Residue replacements in an antibody Fv modelled against molybdenum cofactor biosynthesis protein D

The target was molybdenum cofactor biosynthesis protein D from Deferribacter, or possibly one domain of it: MIKVKAFADLTKYISKDGKFETFFDNQGKSVRVKDIVDFYNIPLNDIKIILVNGKDASLETEVNDNDTVTFFSPVGGG

The starting Fv, numbered sequentially along each chain, was: VH: EVQLQQSGTVLARPGASVKMSCEASGYTSIFYAAHWVKQRPGQGLEWIGAIIPLYGETSYIQKFKGKAKLTAVTSTTSVYMELSSLTNEDSAVYYCTLNNVATDDLYWGQGTLVTVSA VL: EIVLTQSPVTLSVTPGDSVSLSCRASRDIELSLHWFQQTSHESPRLLIKYASELESGIPSRFSGSGSGTDFTLSINSVETEDFGMYFCQQYDIPSATFGGGTKLEIK

The two are predicted to dock like this:
Amino acid sequence: MIKVKAFADLTKYISKDGKFETFFDNQGKSVRVKDIVDFYNIPLNDIKIILVNGKDASLETEVNDNDTVTFFSPVGGG
Amino acid sequence: EVQLQQSGTVLARPGASVKMSCEASGYTSIFYAAHWVKQRPGQGLEWIGAIIPLYGETSYIQKFKGKAKLTAVTSTTSVYMELSSLTNEDSAVYYCTLNNVATDDLYWGQGTLVTVSA
Amino acid sequence: EIVLTQSPVTLSVTPGDSVSLSCRASRDIELSLHWFQQTSHESPRLLIKYASELESGIPSRFSGSGSGTDFTLSINSVETEDFGMYFCQQYDIPSATFGGGTKLEIK
Repeated sequence: MIKVKAFADLTKYISKDGKFETFFDNQGKSVRVKDIVDFYNIPLNDIKIILVNGKDASLETEVNDNDTVTFFSPVGGG
Repeated sequence: EVQLQQSGTVLARPGASVKMSCEASGYTSIFYAAHWVKQRPGQGLEWIGAIIPLYGETSYIQKFKGKAKLTAVTSTTSVYMELSSLTNEDSAVYYCTLNNVATDDLYWGQGTLVTVSA
Repeated sequence: EIVLTQSPVTLSVTPGDSVSLSCRASRDIELSLHWFQQTSHESPRLLIKYASELESGIPSRFSGSGSGTDFTLSINSVETEDFGMYFCQQYDIPSATFGGGTKLEIK
């Protein structure tokens, strides 16, 4: 499982109850950040910062089992 | 090495307010949530609320809405909790914690003892 | 609001025994369940995060399992330093809660 966290206006794409984290089943395989973005239908224009295990990342960054992917939006009004 | 240092013991009268602090040293990320936890003597742990300083977002359990107010200063990785209208029920140890939301690292402060007596 | 129910309330054992502590959530919390130890007047210590991830520096005799609503902390061969309180916590903003705790005491 991959831990997926999203804050501010992005939280609604990963959760219906306001929870800031969910778990993506990567079936033990490596995926890319963009695969996770596509799965949750997160609008690319709304993503300001992507982190993988606390390090700056891009849509092409590889994500392994048990990694944490974190999405931040710009401040305010989304 | 990350260390959370909390402010010292508070002796207060009923009806007063107290503001306590929690300062991180050795922590350099802006991607964190800070939480506050209450523990009365011989009792369990009670979550009060949290702040995400990057967005200025706060959340409180219903019992502490209007009772606790959380603030933060991001330049120093400092968080604060103000408790108002103190009663004997507020006598407890108050812990702060800091969670790096991107790495899942968690740090606990040493606790601040608050004693409310007439 | 999520309620976490821990059982048993007290568990009396002899060093060397293996034990299991239970935490049940009032609704599905996926893997967002964490275990803490508090053995004295000090801050709680994180043992297990996300149901089963052993925290760095925690002895391997501690393990966690479960998902959804039913979670277990296991201690294989209890040592004398293990006696104290154990709390489960569900954590995510906007809410977090602790269970009522299990006291692990010497028989």

All structures and binding outcomes are computed predictions, and none has experimental support.

The first mutant, heavy-chain Val101Glu in CDR-H3, was predicted to weaken binding greatly. Valine had rested against target Phe7 while its backbone hydrogen-bonded to target Lys5. Glutamate kept these contacts and added a salt bridge to Lys5, but light-chain hydrogen bonds to target Glu21 and Thr22 disappeared. The ion pair may not have repaid the cost of holding a charge beside an aromatic ring.

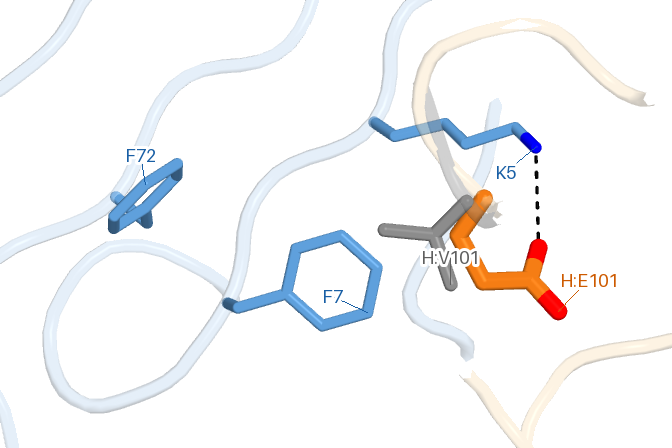
Heavy-chain Val101Glu with target Lys5, Phe7 and Phe72; in the close-ups, old side chains are gray, new ones orange and target residues blue. Only one of the repeated predictions is pictured each time, with dashes for its possible hydrogen bonds; a bond that most other predictions lack is treated as absent in the text.

With light-chain Glu30Tyr in CDR-L1, predicted binding was weaker. Tyrosine lay against target Met1 and Phe23 but gave up glutamate's salt bridge to target Lys19 and hydrogen bond to Thr22. Although light-chain Asp92 took over the pairing with Lys19, the added nonpolar contact apparently did not make up for the polar losses.

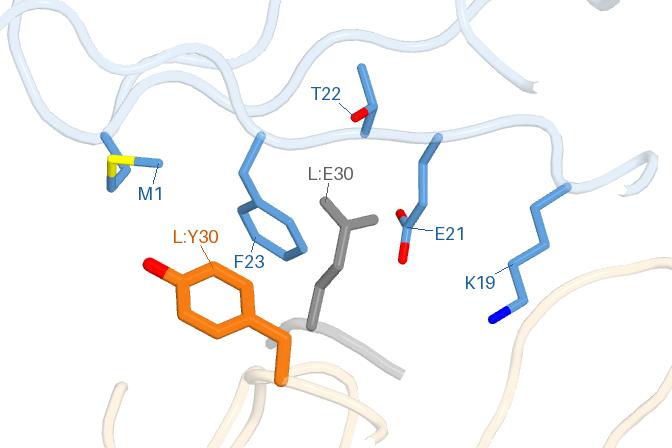
Light-chain Glu30Tyr with target Met1, Lys19, Glu21, Thr22 and Phe23.

Heavy-chain Leu54Met and Ala102Tyr, combined with light-chain Glu53Asp, were predicted to be strongly deleterious. The mutant could not be placed reliably on the target, so its contacts were unknown. Previously, Leu54 in CDR-H2 had touched target Phe72, and Glu53 in CDR-L2 had paired with target Lys3. Ala102 in CDR-H3 had sat against target Leu51, bonded backbone to backbone with Gly54. So close an approach might leave little room for tyrosine, though this replacement was never tested alone.

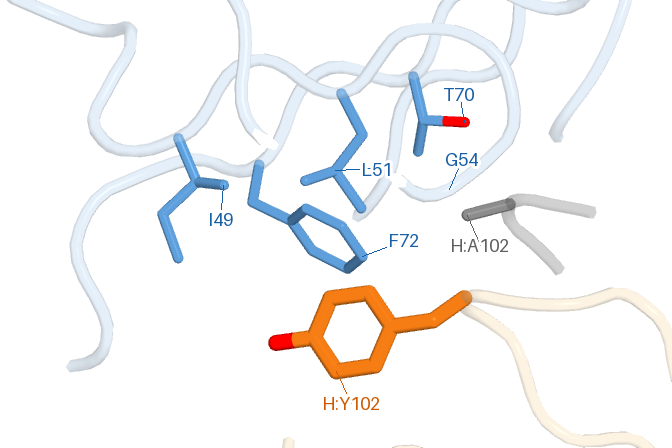
Heavy-chain Ala102Tyr with target Ile49, Leu51, Gly54, Thr70 and Phe72.

Heavy-chain Thr103Ala in CDR-H3 gave much weaker predicted binding. Both side chains merely grazed target Asn53 and Gly54, so local contacts did not explain the change. Elsewhere, heavy-chain Ile52 lost touch with target Phe7 and Phe20, suggesting an indirect effect on how the loops were seated.

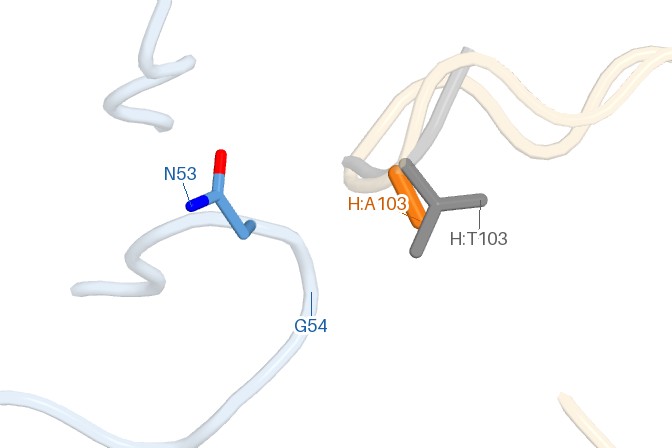
Heavy-chain Thr103Ala with target Asn53 and Gly54.

A mutant carrying heavy-chain Phe31Trp and Leu54Arg with light-chain Leu31Phe was predicted to weaken binding. The Fv shifted on the target. Trp31 in CDR-H1 kept target Ile49 and Leu51 but exchanged Phe72 for Asp56, and Arg54 also left Phe72 to form a salt bridge with Asp56. Light-chain Phe31 moved from target Phe23 to Lys16 and Gly18. Heavy-chain Tyr55 lost target Ala8, Val75 and its hydrogen bond to the Ser73 backbone. Together, the larger side chains seem to have displaced a well-fitted hydrophobic cluster.

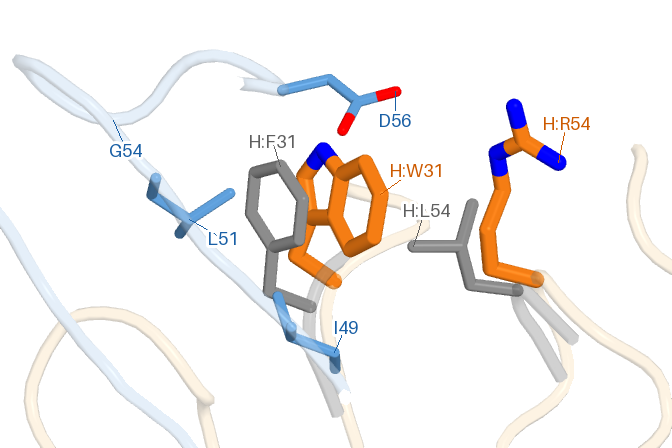
Heavy-chain Phe31Trp and Leu54Arg with target Ile49, Leu51, Gly54 and Asp56, the old binder superposed on the new pose.

Predicted binding was far weaker after the light-chain replacements Glu30Gln, Ser32Asn and Tyr50Phe. No dependable model of the complex emerged. The changes removed the charge that had paired with target Lys19, enlarged the serine bonded to target Glu21, and deleted the tyrosine hydroxyl near target Lys5 and Glu21. Each looked conservative, but together they may have dismantled a polar network.

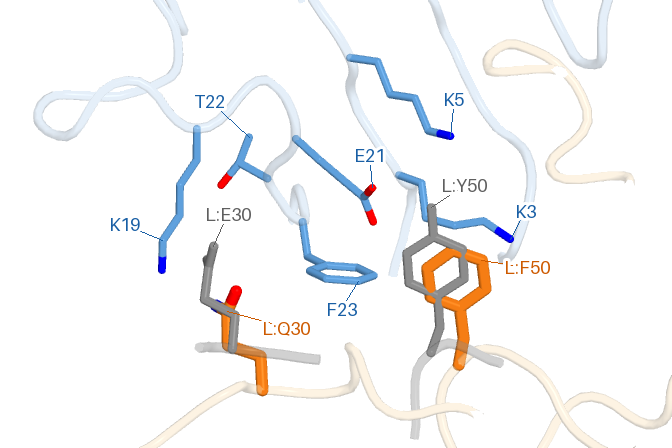
Light-chain Tyr50Phe and Glu30Gln with target Lys3, Lys5, Lys19, Glu21, Thr22 and Phe23.

Heavy-chain Thr103Val with light-chain Ser32Gly and Asp92Ser was predicted to be deleterious. Val103 made fuller contact with target Asn53, while Gly32 lost serine's hydrogen bond to target Glu21. In CDR-L3, Ser92 removed a negative charge near Glu21 and hydrogen-bonded to that residue and to the target Phe20 backbone. Any relief of repulsion was apparently outweighed, though the cost could not be assigned to one replacement.

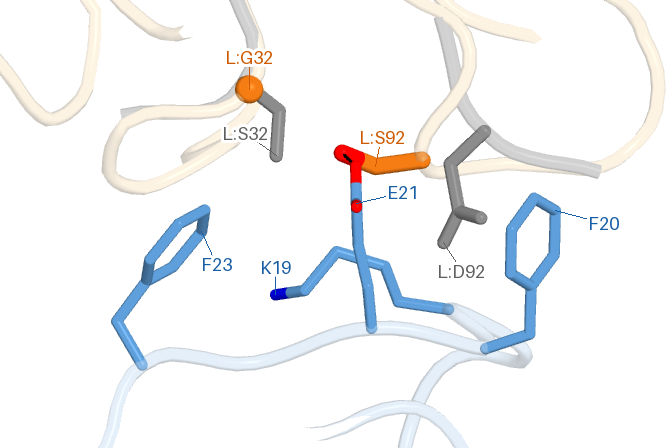
Light-chain Asp92Ser and Ser32Gly with target Lys19, Phe20, Glu21 and Phe23.

Light-chain Tyr50Arg in CDR-L2 was predicted to weaken binding sharply. Tyrosine had lain across target Lys3, Glu21 and Phe23 and hydrogen-bonded to Lys5 and Glu21. Arginine still touched Lys3 and Phe23, but lost those bonds and brought a positive charge close to Lys3. Repulsion and the missing ring probably both contributed, and a new bond from light-chain Tyr91 to Glu21 did not compensate.

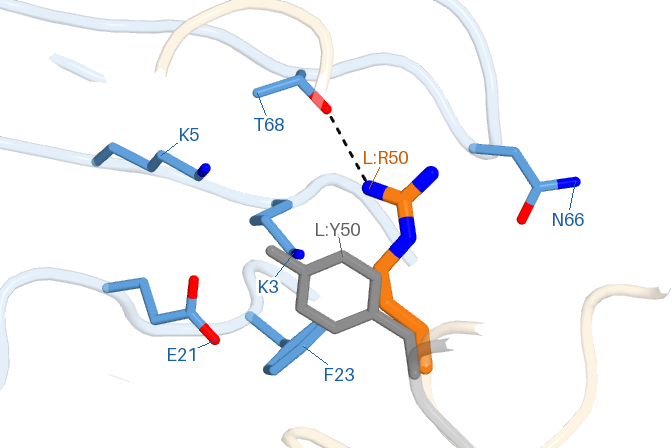
Light-chain Tyr50Arg with target Lys3, Lys5, Glu21, Phe23, Asn66 and Thr68.

For light-chain Ser32Ala, Asp92Glu and Pro94Gln together, predicted binding was weaker. Ala32 could not hydrogen-bond to target Glu21, while Gln94 in CDR-L3 reached target Phe20. The longer Glu92 formed a salt bridge with target Lys19, but light-chain Glu30 lost its own, and aspartate's bonds to the backbone of target Phe20 and Glu21 vanished. The mutant thus seems to have surrendered hydrogen bonds merely to give Lys19 a different partner.

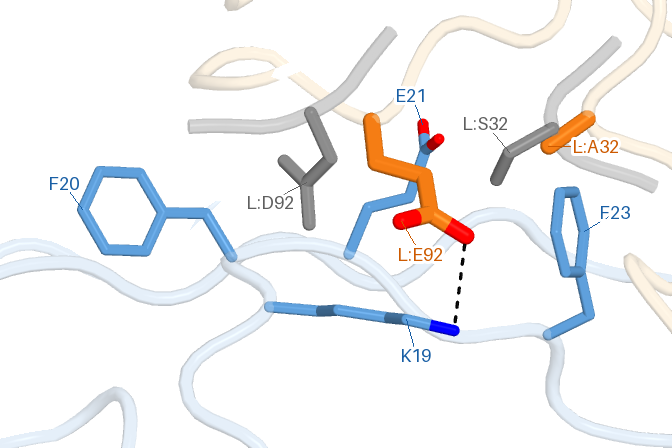
Light-chain Asp92Glu and Ser32Ala with target Lys19, Phe20, Glu21 and Phe23.

Heavy-chain Phe31Tyr and Ile52Leu with light-chain Pro94Leu were predicted to strengthen binding, and this mutant replaced the starting Fv as the working design. Tyr31 kept target Leu51 and Phe72 but released Ile49, and Leu52 in CDR-H2 kept target Phe7 but released Phe20. Leu94 now met Phe20, whereas proline had only brushed target Gly18, and heavy-chain Tyr55 gained Phe7. A better hydrophobic fit may have outweighed the loss of hydrogen bonds from light-chain Ser32 to target Glu21 and from Tyr50 to target Lys5. No single replacement could be credited.

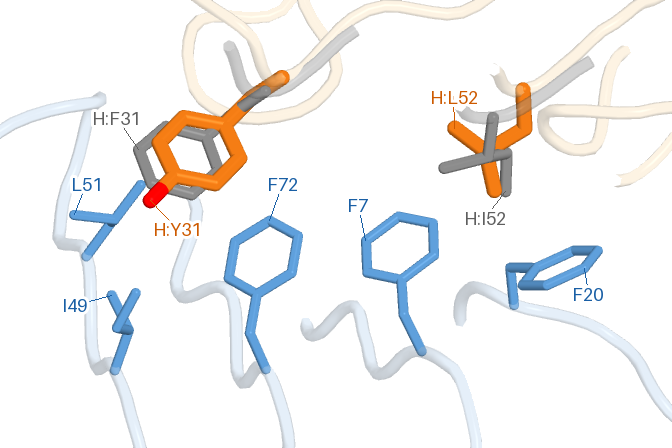
Heavy-chain Phe31Tyr and Ile52Leu with target Phe7, Phe20, Ile49, Leu51 and Phe72.

Introduced into this working design, light-chain Tyr50Arg was predicted to be strongly deleterious again. Arginine bonded to the backbone of target Asn66, but abandoned Glu21 and sat near Lys3, which lost its salt bridge to light-chain Glu53. The repeated result suggested that a cation fitted poorly beside this target lysine.

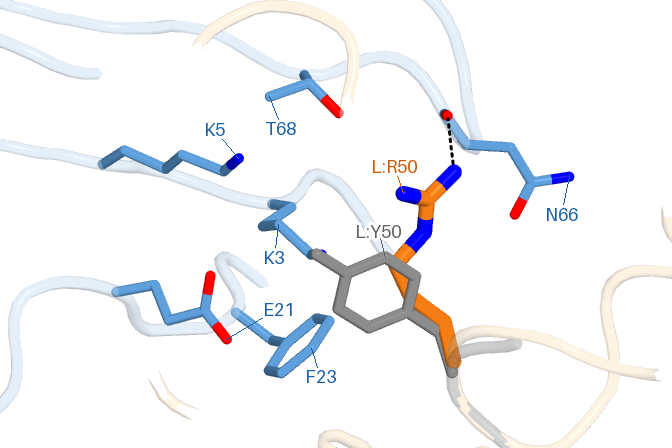
Light-chain Tyr50Arg with target Lys3, Lys5, Glu21, Phe23, Asn66 and Thr68.

Heavy-chain Thr103His was predicted to be neutral and was not retained. Histidine leaned on target Asn53 and made a backbone hydrogen bond to Lys5, but neighbouring heavy-chain Asp104 lost its salt bridge to Lys5 and its bond to target Thr68. Gains and losses appeared to cancel.

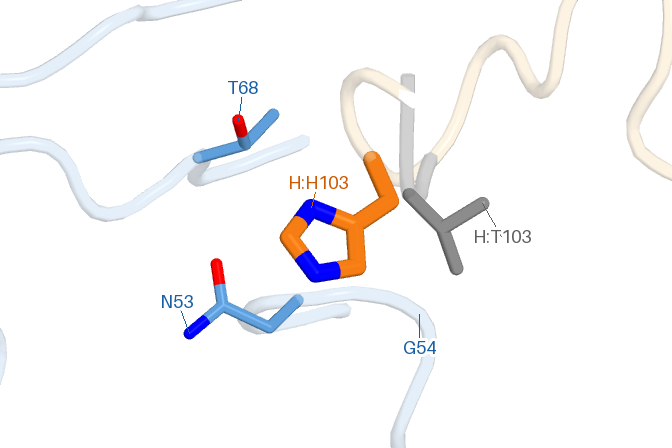
Heavy-chain Thr103His with target Asn53, Gly54 and Thr68.

Light-chain Leu31Ile in CDR-L1 left predicted binding about the same, and leucine stayed. Either isomer covered target Met1 and Phe23, as suits an aliphatic side chain. Light-chain Glu30 lost its polar links to target Lys19 and Thr22 without evident cost, so these were apparently not indispensable.

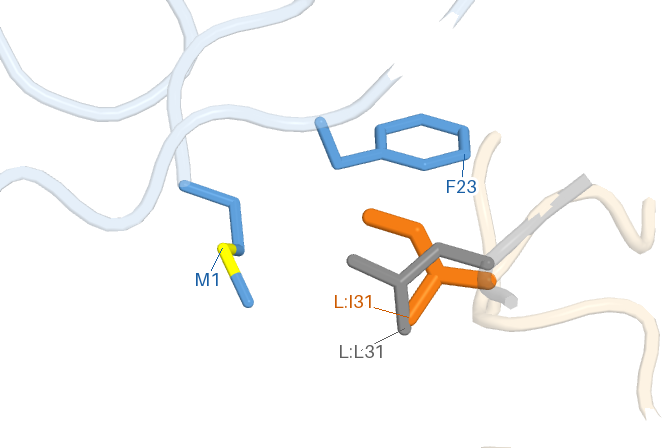
Light-chain Leu31Ile with target Met1 and Phe23.

Heavy-chain Val101Arg with light-chain Ile93Tyr and Leu94Asn made predicted binding much weaker. Arg101 retained valine's contacts with target Lys5 and Phe7, and Tyr93 in CDR-L3 still met target Phe7 and Phe20, but Asn94 scarcely reached Phe20. Charge beside Phe7, crowding and lost hydrophobic cover were all plausible causes that this mutant could not separate.

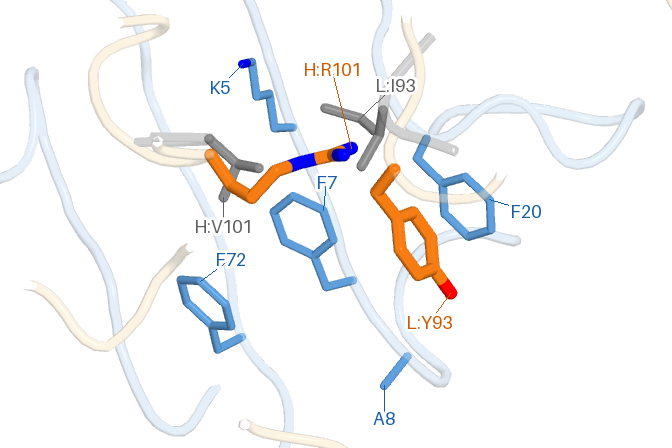
Heavy-chain Val101Arg and light-chain Ile93Tyr with target Lys5, Phe7, Ala8, Phe20 and Phe72.

On its own, heavy-chain Leu54Met was predicted to be neutral and was set aside. Leucine had touched target Phe72 and Val75, and the similarly nonpolar methionine kept Phe72. This tolerance suggested that the earlier large loss owed more to the accompanying heavy-chain Ala102Tyr or light-chain Glu53Asp.

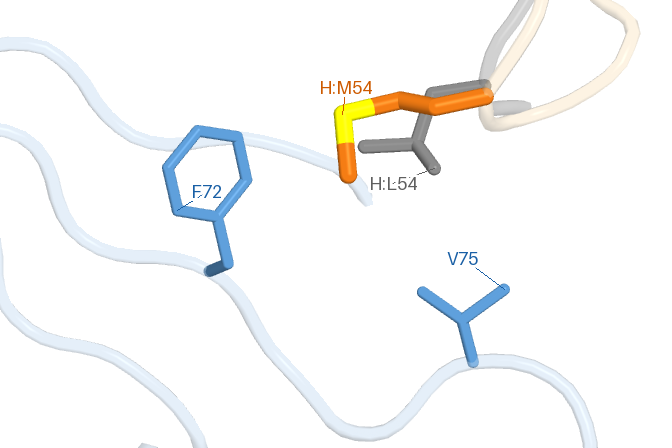
Heavy-chain Leu54Met with target Phe72 and Val75.

Predicted binding was essentially unchanged by heavy-chain Glu57Asp in CDR-H2, so glutamate remained. It had only skimmed target Phe20, and the shorter aspartate made no lasting contact, consistent with a position at the rim of the interface.

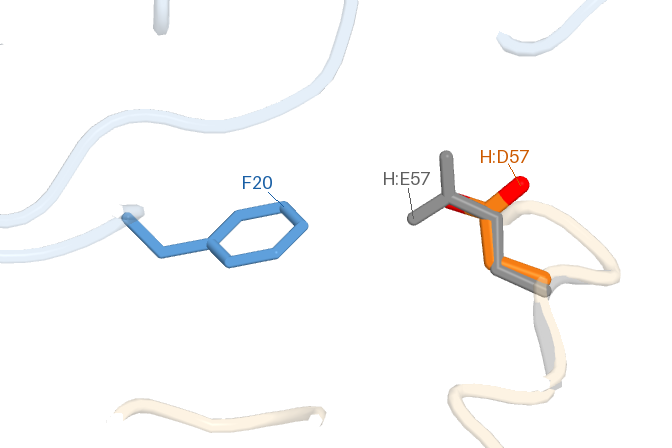
Heavy-chain Glu57Asp with target Phe20.

Light-chain Ile93Val was predicted to be beneficial and entered the working design. Valine, smaller by a methylene group, preserved the contacts with target Phe7 and Phe20. Heavy-chain Ala102 regained target Leu51, and light-chain Ser32 recovered its hydrogen bond to target Glu21. The trimmed side chain may have let both chains settle more closely.

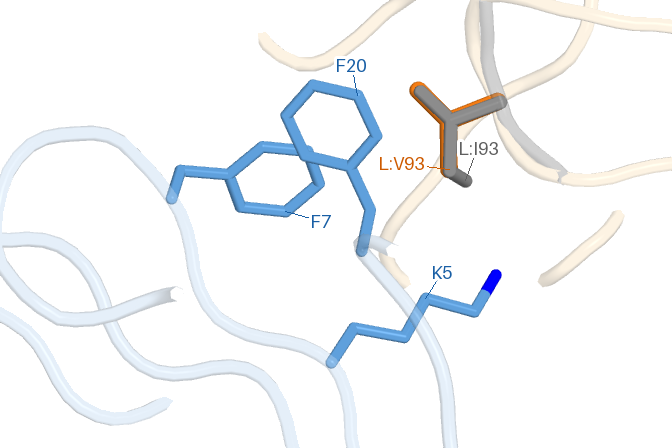
Light-chain Ile93Val with target Lys5, Phe7 and Phe20.

This mutant was the best overall, carrying heavy-chain Phe31Tyr and Ile52Leu and light-chain Ile93Val and Pro94Leu. Its interface was confidently modelled, and its predicted binding was much stronger than that of the starting Fv.

Its sequence was: VH: EVQLQQSGTVLARPGASVKMSCEASGYTSIYYAAHWVKQRPGQGLEWIGAILPLYGETSYIQKFKGKAKLTAVTSTTSVYMELSSLTNEDSAVYYCTLNNVATDDLYWGQGTLVTVSA VL: EIVLTQSPVTLSVTPGDSVSLSCRASRDIELSLHWFQQTSHESPRLLIKYASELESGIPSRFSGSGSGTDFTLSINSVETEDFGMYFCQQYDVLSATFGGGTKLEIK

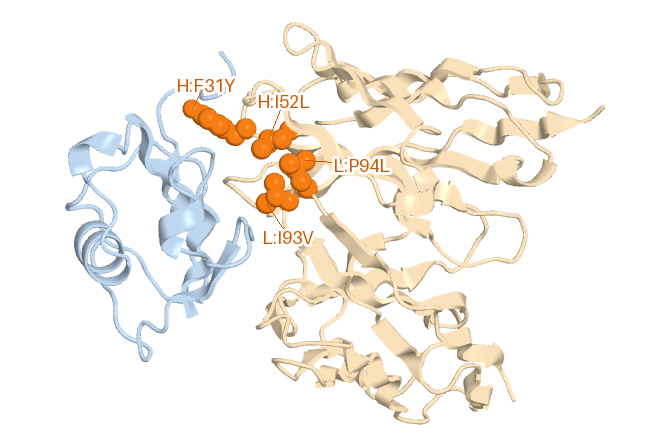
The final complex, with the target pale blue, the binder pale orange and side chains that differ from the start as orange spheres.

Overall, the predictions favored closely fitted, uncharged side chains over the target's hydrophobic residues. Target Phe7 and Phe20 were best served by aliphatic residues, namely heavy-chain Leu52 and Val101 and light-chain Val93 and Leu94. Heavy-chain Tyr31, Tyr55 and leucine or methionine at 54 covered the patch around target Phe72. A small heavy-chain Ala102 approached target Leu51 and Gly54, and leucine or isoleucine at light-chain 31 suited target Met1 and Phe23.

On the polar side, the favored design paired target Lys3, Lys5 and Lys19 with light-chain Glu53, heavy-chain Asp104 and light-chain Glu30, respectively. It held target Glu21 through light-chain Tyr50 and Ser32, and the backbone of target Phe20 and Glu21 through light-chain Asp92. The predictions argued against arginine at light-chain 50, tyrosine at light-chain 30, alanine at heavy-chain 103 and charge at heavy-chain 101. They also discouraged enlarging several interface residues at once, or gaining a salt bridge at the expense of existing packing and hydrogen bonds.